Reading a nanobody interface on a bacterial helix-turn-helix domain, one mutation at a time

The target is a putative helix-turn-helix domain of a bacterial transposase; domains of this family commonly bind DNA.

Target sequence: MIRAKKVRLRPTEEQEKQLWQSAGTARWIFNWTLKMQEMNHRFSGKFIANNNLRKHITKMKKRPKYAWLNHVSNNIAKQAVKDACDVYKKWFDGQKSFKG
Starting nanobody (VHH) sequence: QVQLVESGGGLVQAGGSLRLSCAASGFTLSLAATYWYRQAPGKEREWVAAIGPITDDTRYADSVKGRFTISRDNAKNTVYLQMNSLKPEDTAVYYCNVLGLPVGLTEVSYWGQGTQVTVSA

Folding the sequences together gives this model.
């Protein structure tokens, strides 16, 4: 790790572009996770475990169409999936309560 | 460039079996809901079976329950309809229908061209 000038660095144009790409990728993974939960719920009424959805993200990254998903670290992708699952689970549990 | 290719149709005697295939390219069937429909001459298209995204939950029309089995091979990106104990009333063109996310997060419905199944008495 190079540490020169870290104290006063502002992001370079390249670093700023990389930060925007990573945030956009994380947001997309979050939204994709919500979409999969929603589609599956319409089909079966069930909640999908986050590990299952993470496995699918990993497989998607191997395809040229989704290679851009590799712009985020595995930890960032894992957190985006978990956050979306947590949001959806709160809604999902509320639906069960109303249905009785 | 999404393609669905159905195969496995043909002529079979009553009591026989056929396995239909729906092979996809351009997207991943494990991320989609896949449906089989059929349409006999002069009749409306009717739903037969479905397999859900991710968890592989399956559903069947009452008329085929116990005789037909839908499954998915994720490695081959292919959905199958195993049809056992076939009856003349199962004669129809069978269609694969997929509801998936080919680009972005917009759900799109795709239909195959159909495969003819003919069950003789």
């Amino acid at each position: 790790m190079i540490r020169a000038k870290k104290v006063r660095l502002r992001p370079t144009e390249e670093q700023e572009k990389q930060l925007w790409q990573s945030a956009g990728t994380a947001r997309w993974i979050f939204n994709w996770t919500l979409k999969m939960q929603e589609m599956n719920h319409r089909f079966s009424g069930k909640f999908i475990a986050n590990n299952n959805l993470r496995k699918h993200i990993t497989k998607m990254k191997k395809r040229p169409k989704y290679a851009w998903l590799n712009h985020v670290s595995n930890n960032i992708a894992k957190q985006a999936v978990k956050d979306a699952c947590d949001v959806y689970k709160k809604w999902f549990d509320g639906q069960k309560s109303f249905k009785g | 460039q999404v393609q669905l290719v159905e195969s496995g149709g043909g002529l079979v005697q009553a009591g026989g079996s056929l396995r239909l295939s729906c092979a996809a390219s351009g997207f991943t069937l494990s991320l989609a809901a896949t449906y089989w429909y059929r349409q006999a001459p002069g009749k409306e298209r009717e739903w037969v079976a479905a397999i859900g995204p991710i968890t592989d939950d399956t559903r069947y029309a009452d008329s085929v329950k116990g005789r037909f089995t839908i499954s998915r091979d994720n490695a081959k990106n292919t959905v199958y309809l195993q049809m056992n104990s076939l009856k003349p009333e199962d004669t129809a063109v069978y269609y694969c229908n997929v509801l998936g996310l080919p680009v972005g997060l917009t759900e799109v419905s795709y239909w195959g061209q159909g495969t003819q199944v003919t069950v003789s008495a």

Residues are numbered sequentially along each chain as shown, so the nanobody numbers do not follow an antibody numbering scheme. The structures are computed models, and the direction of each change in binding is likewise a computational prediction that no measurement has confirmed.

The site on the target is mostly helical. Trp28, Trp32, Met36, Met39, Phe43 and Met60 offer greasy or aromatic surface, and Lys35, Arg42, Lys46, Arg63 and Lys65 place positive charge around it. In the starting model, all three binder loops take part. In CDR1, Leu31 packs against target Trp32, Met36, His56 and Met60. In CDR2, Ile54 sits among Ile48, Asn52, Leu53 and His56, while several neighbors gather around Phe43. In CDR3, Leu105 meets Trp28, Asn31 and Trp32, and Glu107 forms salt bridges with Lys35 and Arg42.

Each problem below alters the running best, meaning the best-ranked design so far. A mutant replaces it only if the prediction places that mutant ahead.

1. Problem: Binder Ala50, in CDR2, is a small residue resting against target Phe43. The mutation is Ala50 to Leu, which offers more greasy surface to the same aromatic ring. Does the extra size help? Solution: The calculation strongly disfavors it, and the running best stays as it is. Leu50 still packs on Phe43, but binder Asp57 and Arg59 both lose their packing on that ring. A likely reason is size: the larger side chain may crowd its neighbors around Phe43.

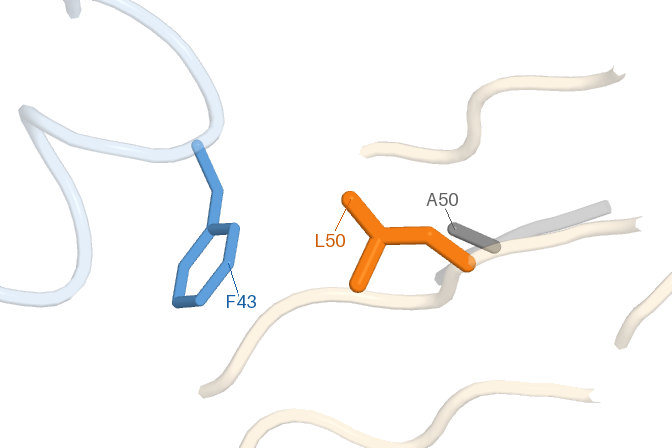
Close-up of Ala50 to Leu near target Phe43, with the old side chain in gray, the new one in orange and the target residue in blue. Here and below, any dashes link polar atoms that lie close in one sampled model; the text follows the consensus of the predictions, so the two can differ.

2. Problem: Binder Glu107, in CDR3, packs on target Lys35 and Met39 and forms salt bridges with Lys35 and Arg42. The mutation is Glu107 to Leu, which is similar in bulk but has no charge. Can greasy contact stand in for the charge? Solution: Predicted affinity decreases greatly, and the mutant is set aside. The model gives no reliable placement for Leu107, so its new contacts cannot be read. The probable cause is the loss of a negative charge that faced two positive target residues.

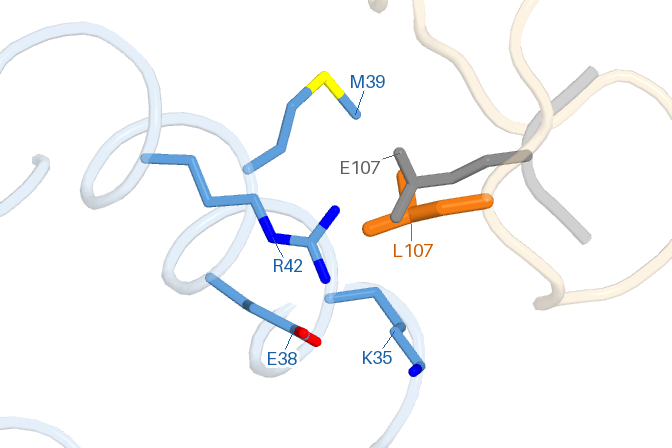
Close-up of Glu107 to Leu, with target Lys35, Glu38, Met39 and Arg42.

3. Problem: Binder Thr28, in CDR1, makes a hydrogen bond to target Arg63. The mutation is Thr28 to Ile, which gives up the hydroxyl group for a larger, purely greasy side chain. Is that a good exchange? Solution: The mutant comes out ahead in the prediction and becomes the running best. Ile28 no longer has the hydrogen bond, but it now packs against both Arg63 and Tyr66 of the target. The added nonpolar surface probably more than repays the lost polar contact.

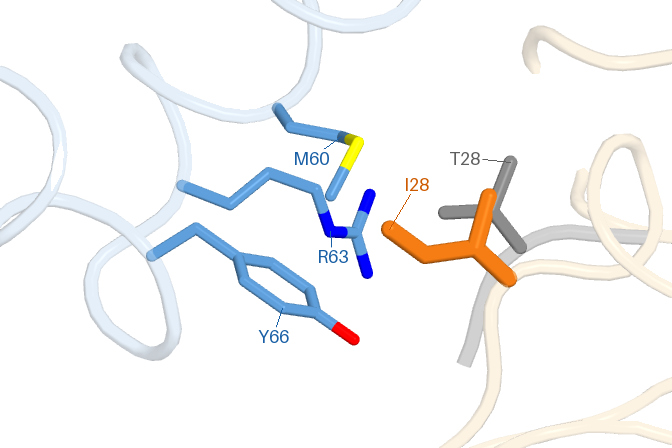
Close-up of Thr28 to Ile, with target Met60, Arg63 and Tyr66.

4. Problem: Binder Val103, in CDR3, only grazes target Lys65. The mutation is Val103 to Pro, made in the design that now carries Ile28. What does a stiffer residue do here? Solution: It is predicted to weaken binding, so Val103 stays. Pro103 itself gains contacts: a hydrogen bond from its backbone to Trp28, and packing on Lys65 and Tyr66. Elsewhere, though, Leu31 loses Trp32, Thr55 loses Ile48, and the backbone of Pro102 loses its hydrogen bond to Lys65. Those losses may outweigh the local gain.

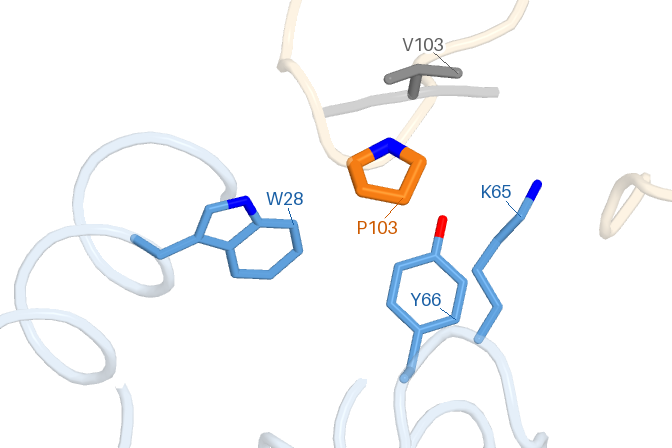
Close-up of Val103 to Pro, the old binder laid onto the new pose, with target Trp28, Lys65 and Tyr66.

5. Problem: Two binder residues beside target Phe43 change together: Tyr35 to His in CDR1 and Arg59 to Leu in CDR2. Tyr35 packs on the ring; Arg59 packs on it too, and its side chain hydrogen-bonds to the Phe43 backbone. Can the pair be replaced? Solution: The double mutant comes out behind in the prediction and is not carried forward. His35 has no lasting contact with the target, and Leu59 keeps the packing but not the hydrogen bond. Ser30 gains a hydrogen bond to His56, while Leu31 loses Trp32. Weaker contact around Phe43 is a plausible cause, but the two mutations cannot be judged separately.

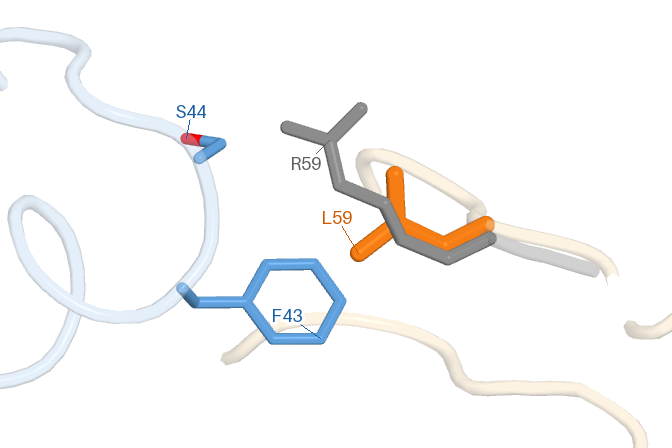
Close-up of Arg59 to Leu, with target Phe43 and Ser44.

6. Problem: Again two mutations arrive together: Ala33 to Ile in CDR1 and Gly100 to Met in CDR3. Ala33 packs on target Phe43, and Gly100 lightly touches Met39. Does more greasy bulk suit this part of the interface? Solution: The calculation favors the double mutant, which becomes the running best. Ile33 packs on both Met39 and Phe43, whereas Met100 settles into no stable contact. Ile28 now reaches Lys59 and Met60 but leaves Tyr66, and Ser30 gains a hydrogen bond to His56. Tyr35 loses Phe43, and Thr55 loses its hydrogen bond to Asn40. The wider nonpolar contact of Ile33 is a likely contributor, though no mutant isolates it from Met100.

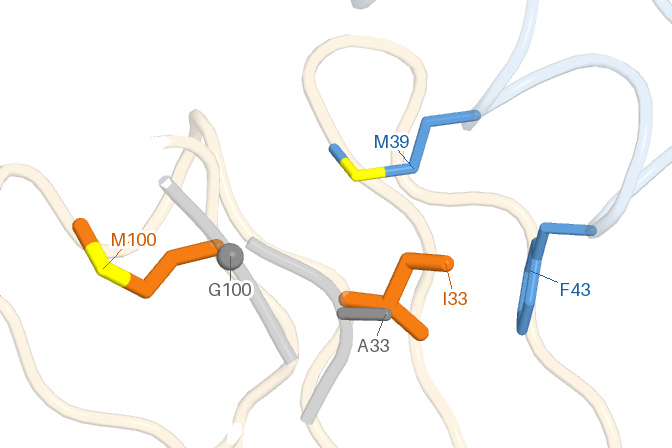
Close-up of Ala33 to Ile and Gly100 to Met, with target Met39 and Phe43.

7. Problem: In CDR2, Gly52 to Tyr is paired with Thr55 to His. In the running best, Gly52 lightly touches target Phe43, and Thr55 has only slight contact with Asn40 and Asn52. Can two larger, ring-bearing side chains make more of these spots? Solution: The pair is predicted to be severely damaging, and the running best is unchanged. Neither Tyr52 nor His55 is placed dependably by the model, so no new contacts can be described. Too much bulk in a close-fitting loop is one possible reason, and the result does not say which mutation matters more.

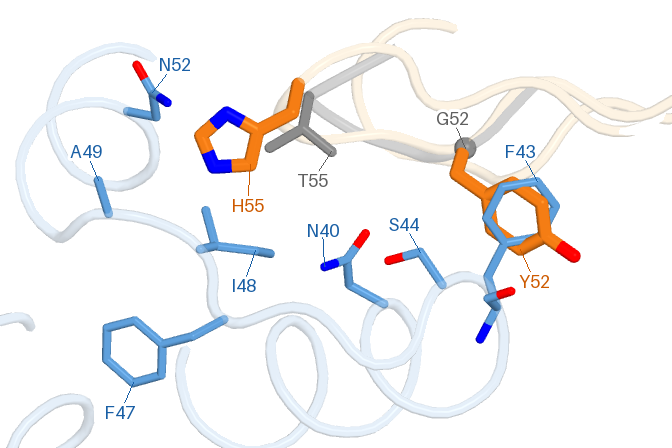
Close-up of Gly52 to Tyr and Thr55 to His, the mutant laid onto the earlier design's pose, with target Asn40, Phe43, Ser44, Phe47, Ile48, Ala49 and Asn52.

8. Problem: Val103 to Pro returns, now in the design with Ile28, Ile33 and Met100. Here the backbone of Val103 already hydrogen-bonds to target Trp28, and its side chain packs on Tyr66. Does the new background alter the answer? Solution: The mutation is predicted to be tolerated, with affinity essentially level, so Val103 is retained. Pro103 keeps both contacts and adds packing on Lys65, and this time nothing is lost elsewhere. Since the main contacts are the same before and after, a near-tie is unsurprising.

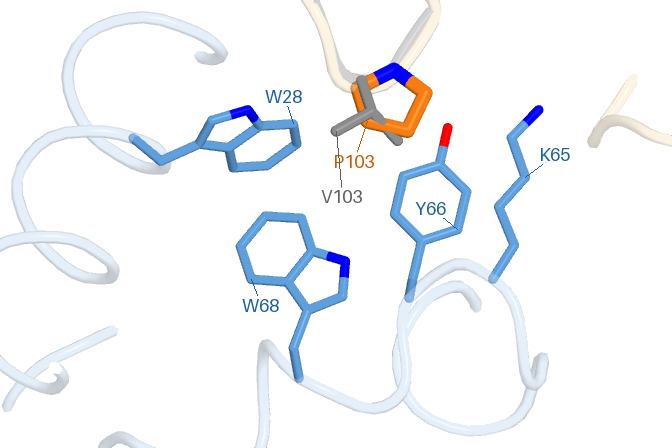
Close-up of Val103 to Pro in the later design, with target Trp28, Lys65, Tyr66 and Trp68.

9. Problem: Binder Gly104, in CDR3, has no stable contact with the target. The mutation is Gly104 to Ser, which adds a small polar side chain. Does it find a partner? Solution: Predicted affinity hardly moves, and the running best remains in place. Ser104 makes no lasting contact either, which fits a position where a small change has little to act on.

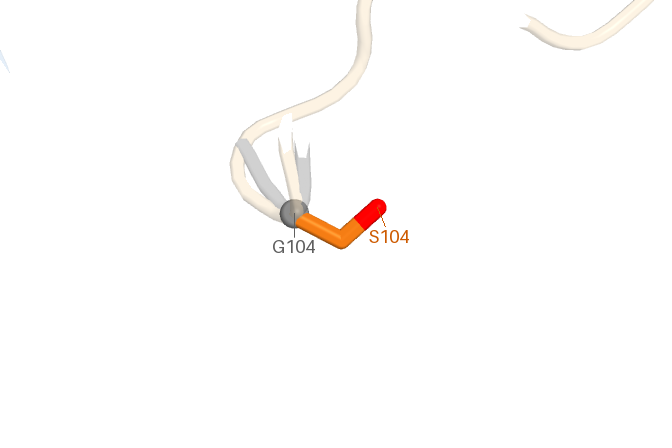
Close-up of Gly104 to Ser, where no target residue is close enough to be drawn.

10. Problem: Gly52 to Leu and Arg59 to Gly are made together in CDR2. Gly52 lightly touches target Phe43, and Arg59 packs on it. Can bulk at one position make up for its removal at the other? Solution: The calculation disfavors the exchange by a wide margin, and it is dropped. The model is not sure where Leu52 or Gly59 sits. The loss of the Arg59 side chain and the added size at position 52 could each contribute, and this mutant cannot divide the blame.

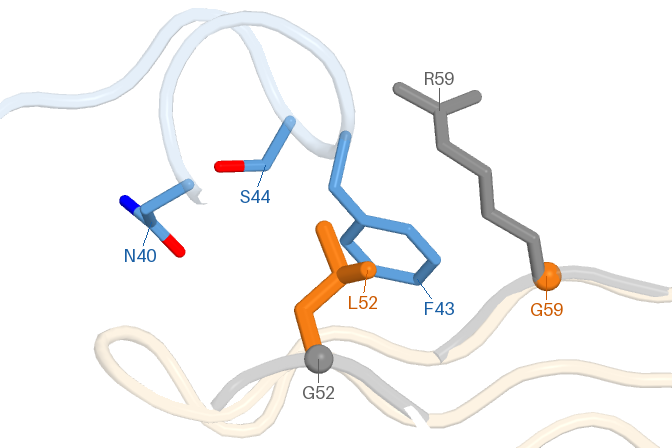
Close-up of Gly52 to Leu and Arg59 to Gly, the mutant laid onto the earlier design's pose, with target Asn40, Phe43 and Ser44.

11. Problem: Binder Asp57, in CDR2, packs on target Phe43, Ser44 and Lys46, hydrogen-bonds to Ser44 and forms a salt bridge with Lys46. The mutation is Asp57 to Thr, which removes the charge. How much does the salt bridge matter? Solution: The mutant finishes about level in the prediction, and Asp57 stays. Thr57 still packs on Phe43 and Ser44, but the hydrogen bond and the salt bridge are gone. The contacts alone do not explain why so visible a loss costs so little.

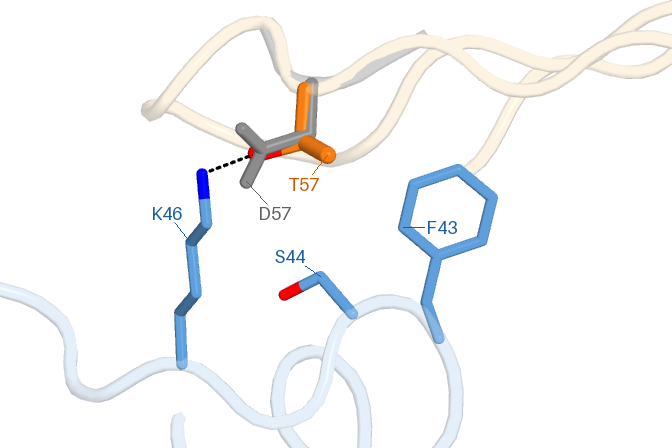
Close-up of Asp57 to Thr, with target Phe43, Ser44 and Lys46.

12. Problem: Asp57 to Thr is now combined with Val103 to Pro. The first removes the polar contacts with target Ser44 and Lys46; the second alters a residue that touches Trp28 and Tyr66. Do the two together behave differently from each alone? Solution: No clear change is predicted, so the running best stands. Thr57 packs on Phe43 and Ser44, while Pro103 keeps its backbone hydrogen bond to Trp28 and packs on Lys65 and Tyr66. These are the contacts seen in the single mutants, which also came out level.

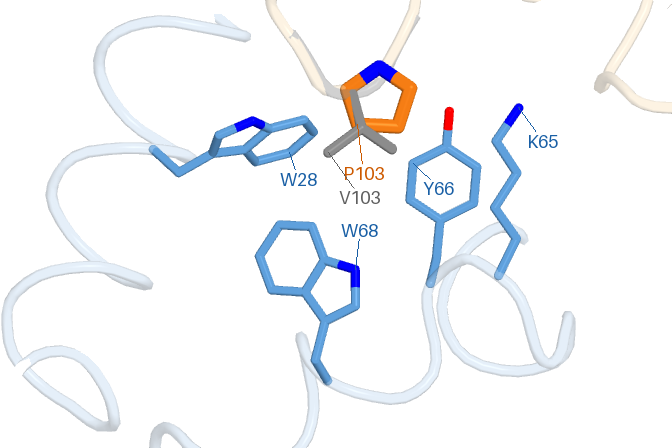
Close-up of Val103 to Pro in the double mutant, with target Trp28, Lys65, Tyr66 and Trp68.

13. Problem: Two neighboring acidic residues in CDR2 change: Asp56 to Gly and Asp57 to Thr. Asp56 has no stable target contact, while Asp57 holds its contacts with Phe43, Ser44 and Lys46. Can the loop give up both negative charges? Solution: The pair is predicted to be tolerated, without displacing the running best. Gly56 makes no stable contact, and Thr57 again keeps only Phe43 and Ser44. Leu31 also loses its packing on Met36, yet the prediction barely shifts, and the contacts do not show why.

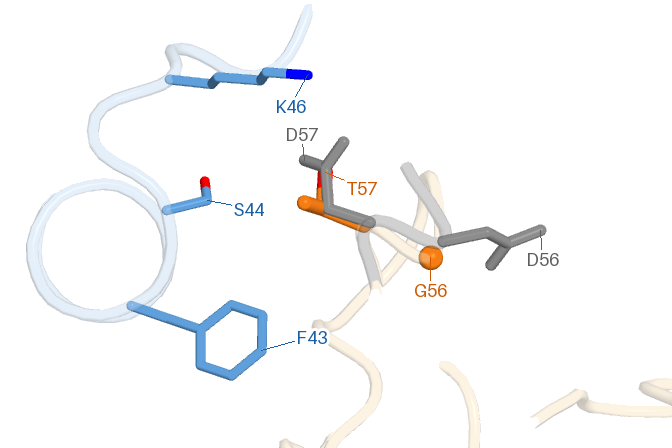
Close-up of Asp57 to Thr and Asp56 to Gly, with target Phe43, Ser44 and Lys46.

14. Problem: Binder Ile54, in CDR2, packs on target Met36, Ile48, Asn52, Leu53 and His56. The mutation is Ile54 to Leu, which has the same size and greasy character but a different branching pattern. Does the shape matter? Solution: The two designs are nearly tied in the calculation, and Ile54 remains. Leu54 packs on Met36, Ile48, Leu53 and His56, and its backbone forms a hydrogen bond to Asn52. Similar size and nonpolar character probably account for the small effect.

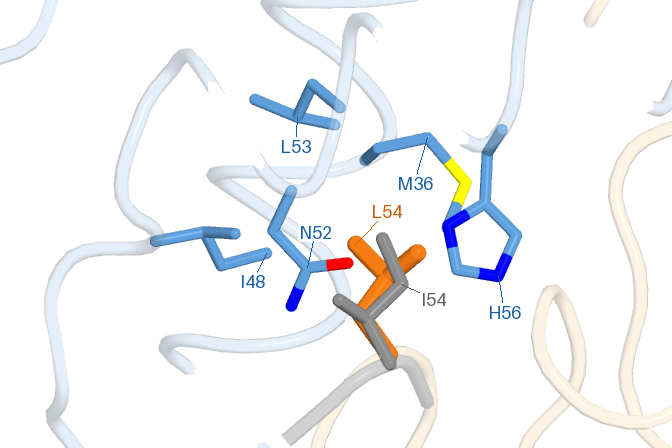
Close-up of Ile54 to Leu, with target Met36, Ile48, Asn52, Leu53 and His56.

15. Problem: Leu31 to Lys in CDR1 is joined by Leu101 to Ile in CDR3. Leu31 packs on target Trp32, Met36, His56 and Met60; Leu101 packs on Lys35 and Met36. Will a long charged chain serve at position 31? Solution: The double mutant is predicted to weaken binding severely and is rejected. Lys31 hydrogen-bonds to Tyr66 and still packs on His56 and Met60, but it leaves Trp32 and Met36. Ile101 keeps its contacts and adds Met39, while Ile28 loses Lys59 and Glu107 loses Met39. Placing a positive charge in a greasy setting is the likelier fault, though the pair was not separated.

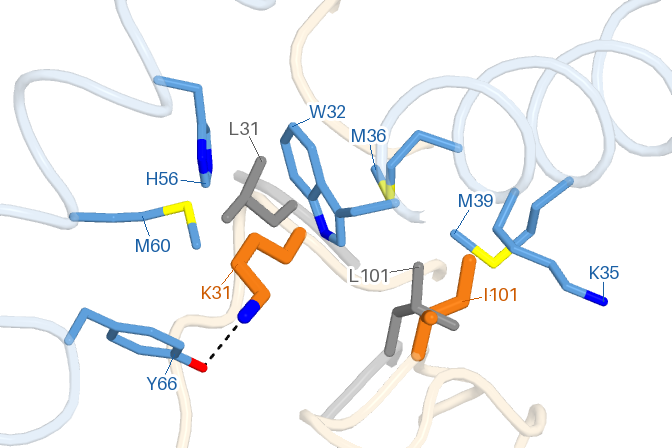
Close-up of Leu31 to Lys and Leu101 to Ile, with target Trp32, Lys35, Met36, Met39, His56, Met60 and Tyr66.

16. Problem: Binder Ala50 packs on target Phe43. The mutation this time is Ala50 to Gly, which removes the side chain altogether. Does the interface miss it? Solution: Predicted affinity stays about the same, and Ala50 is kept. Gly50 only skims Phe43, but binder Tyr35 now packs on the ring. That replacement contact may offset the loss.

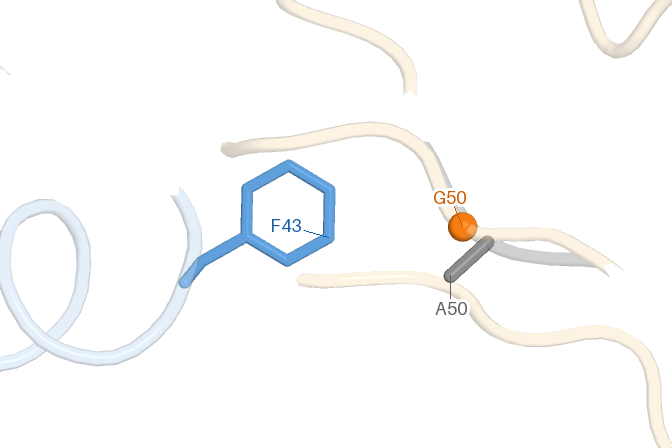
Close-up of Ala50 to Gly, with target Phe43.

17. Problem: Binder Leu105, in CDR3, packs on target Trp28, Asn31 and Trp32. The mutation is Leu105 to Phe, which sets a larger aromatic ring beside two tryptophans. Is a ring the better partner? Solution: The mutant comes out behind in the prediction, so Leu105 stays. Phe105 packs on the same three residues, so the contacts do not explain the drop; the ring's extra size may simply fit less well.

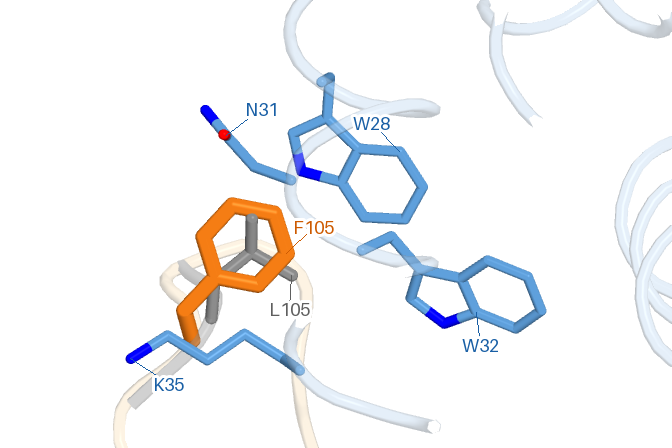
Close-up of Leu105 to Phe, with target Trp28, Asn31, Trp32 and Lys35.

18. Problem: Leu31 to Pro and Leu105 to Thr are made together. Leu31 packs on target Trp32, Met36, His56 and Met60, and Leu105 on Trp28, Asn31 and Trp32. Can both positions do with less greasy surface? Solution: Predicted affinity drops heavily, and the running best is unchanged. Pro31 keeps only Met36 and His56, while Thr105 touches Asn31 and Lys35 and leaves both tryptophans. Glu107 gains packing and a salt bridge with Lys35, but Ile28 loses Lys59, and Val103 loses Trp28 and Tyr66. Reduced nonpolar contact is the probable reason, with the share of each mutation unknown.

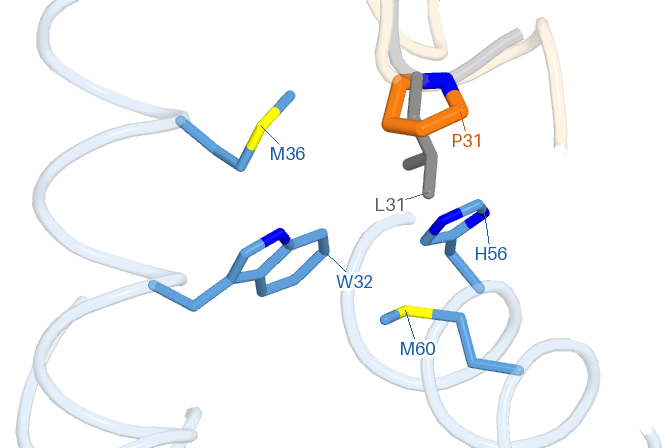
Close-up of Leu31 to Pro, with target Trp32, Met36, His56 and Met60.

The overall best is therefore the mutant adopted in problem 6. It carries Thr28 to Ile, Ala33 to Ile and Gly100 to Met, and it is predicted to bind far more strongly than the starting design.

Final nanobody sequence: QVQLVESGGGLVQAGGSLRLSCAASGFILSLAITYWYRQAPGKEREWVAAIGPITDDTRYADSVKGRFTISRDNAKNTVYLQMNSLKPEDTAVYYCNVLMLPVGLTEVSYWGQGTQVTVSA

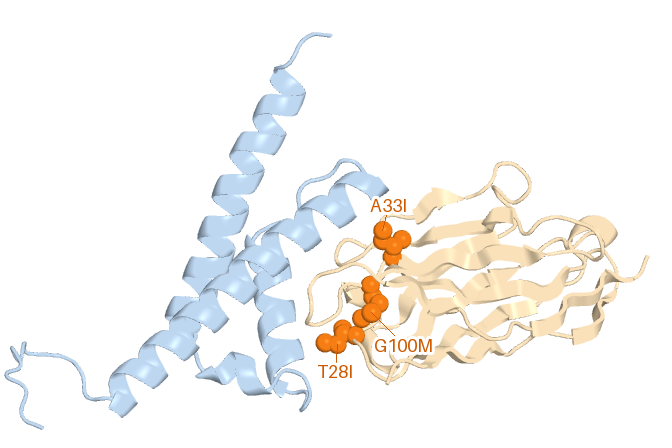
The whole final complex, with the target in pale blue, the binder in pale orange and the side chains that differ from the start shown as orange spheres.

What does this target want from a binder? The predictions favor greasy side chains of moderate size over its nonpolar helical surface. At position 28, Ile is preferred to Thr, the clearest single gain. Ile33 belongs to a favored pair, so its own share is unproven. Position 54 accepts either Ile or Leu. Leu31 appears important beside Trp32, Met36, His56 and Met60: both mutants that replace it fall far behind, although each also changes a CDR3 residue. Leu105 suits the two tryptophans better than Phe does, and Thr fares poorly there in combination with Pro31.

Charge needs more selective treatment. Glu107, facing Lys35 and Arg42, is worth keeping, since an uncharged Leu is strongly disfavored. Asp57, despite its salt bridge with Lys46, can become Thr at little predicted cost. Around Phe43, position 50 should stay small: Ala and Gly are level, while Leu is strongly disfavored. Bulk at Gly52 and the loss of Arg59 are best avoided too, though those warnings come only from mutants with more than one mutation. Position 103 shows that background matters, because Pro is disfavored in one design and tolerated in a later one.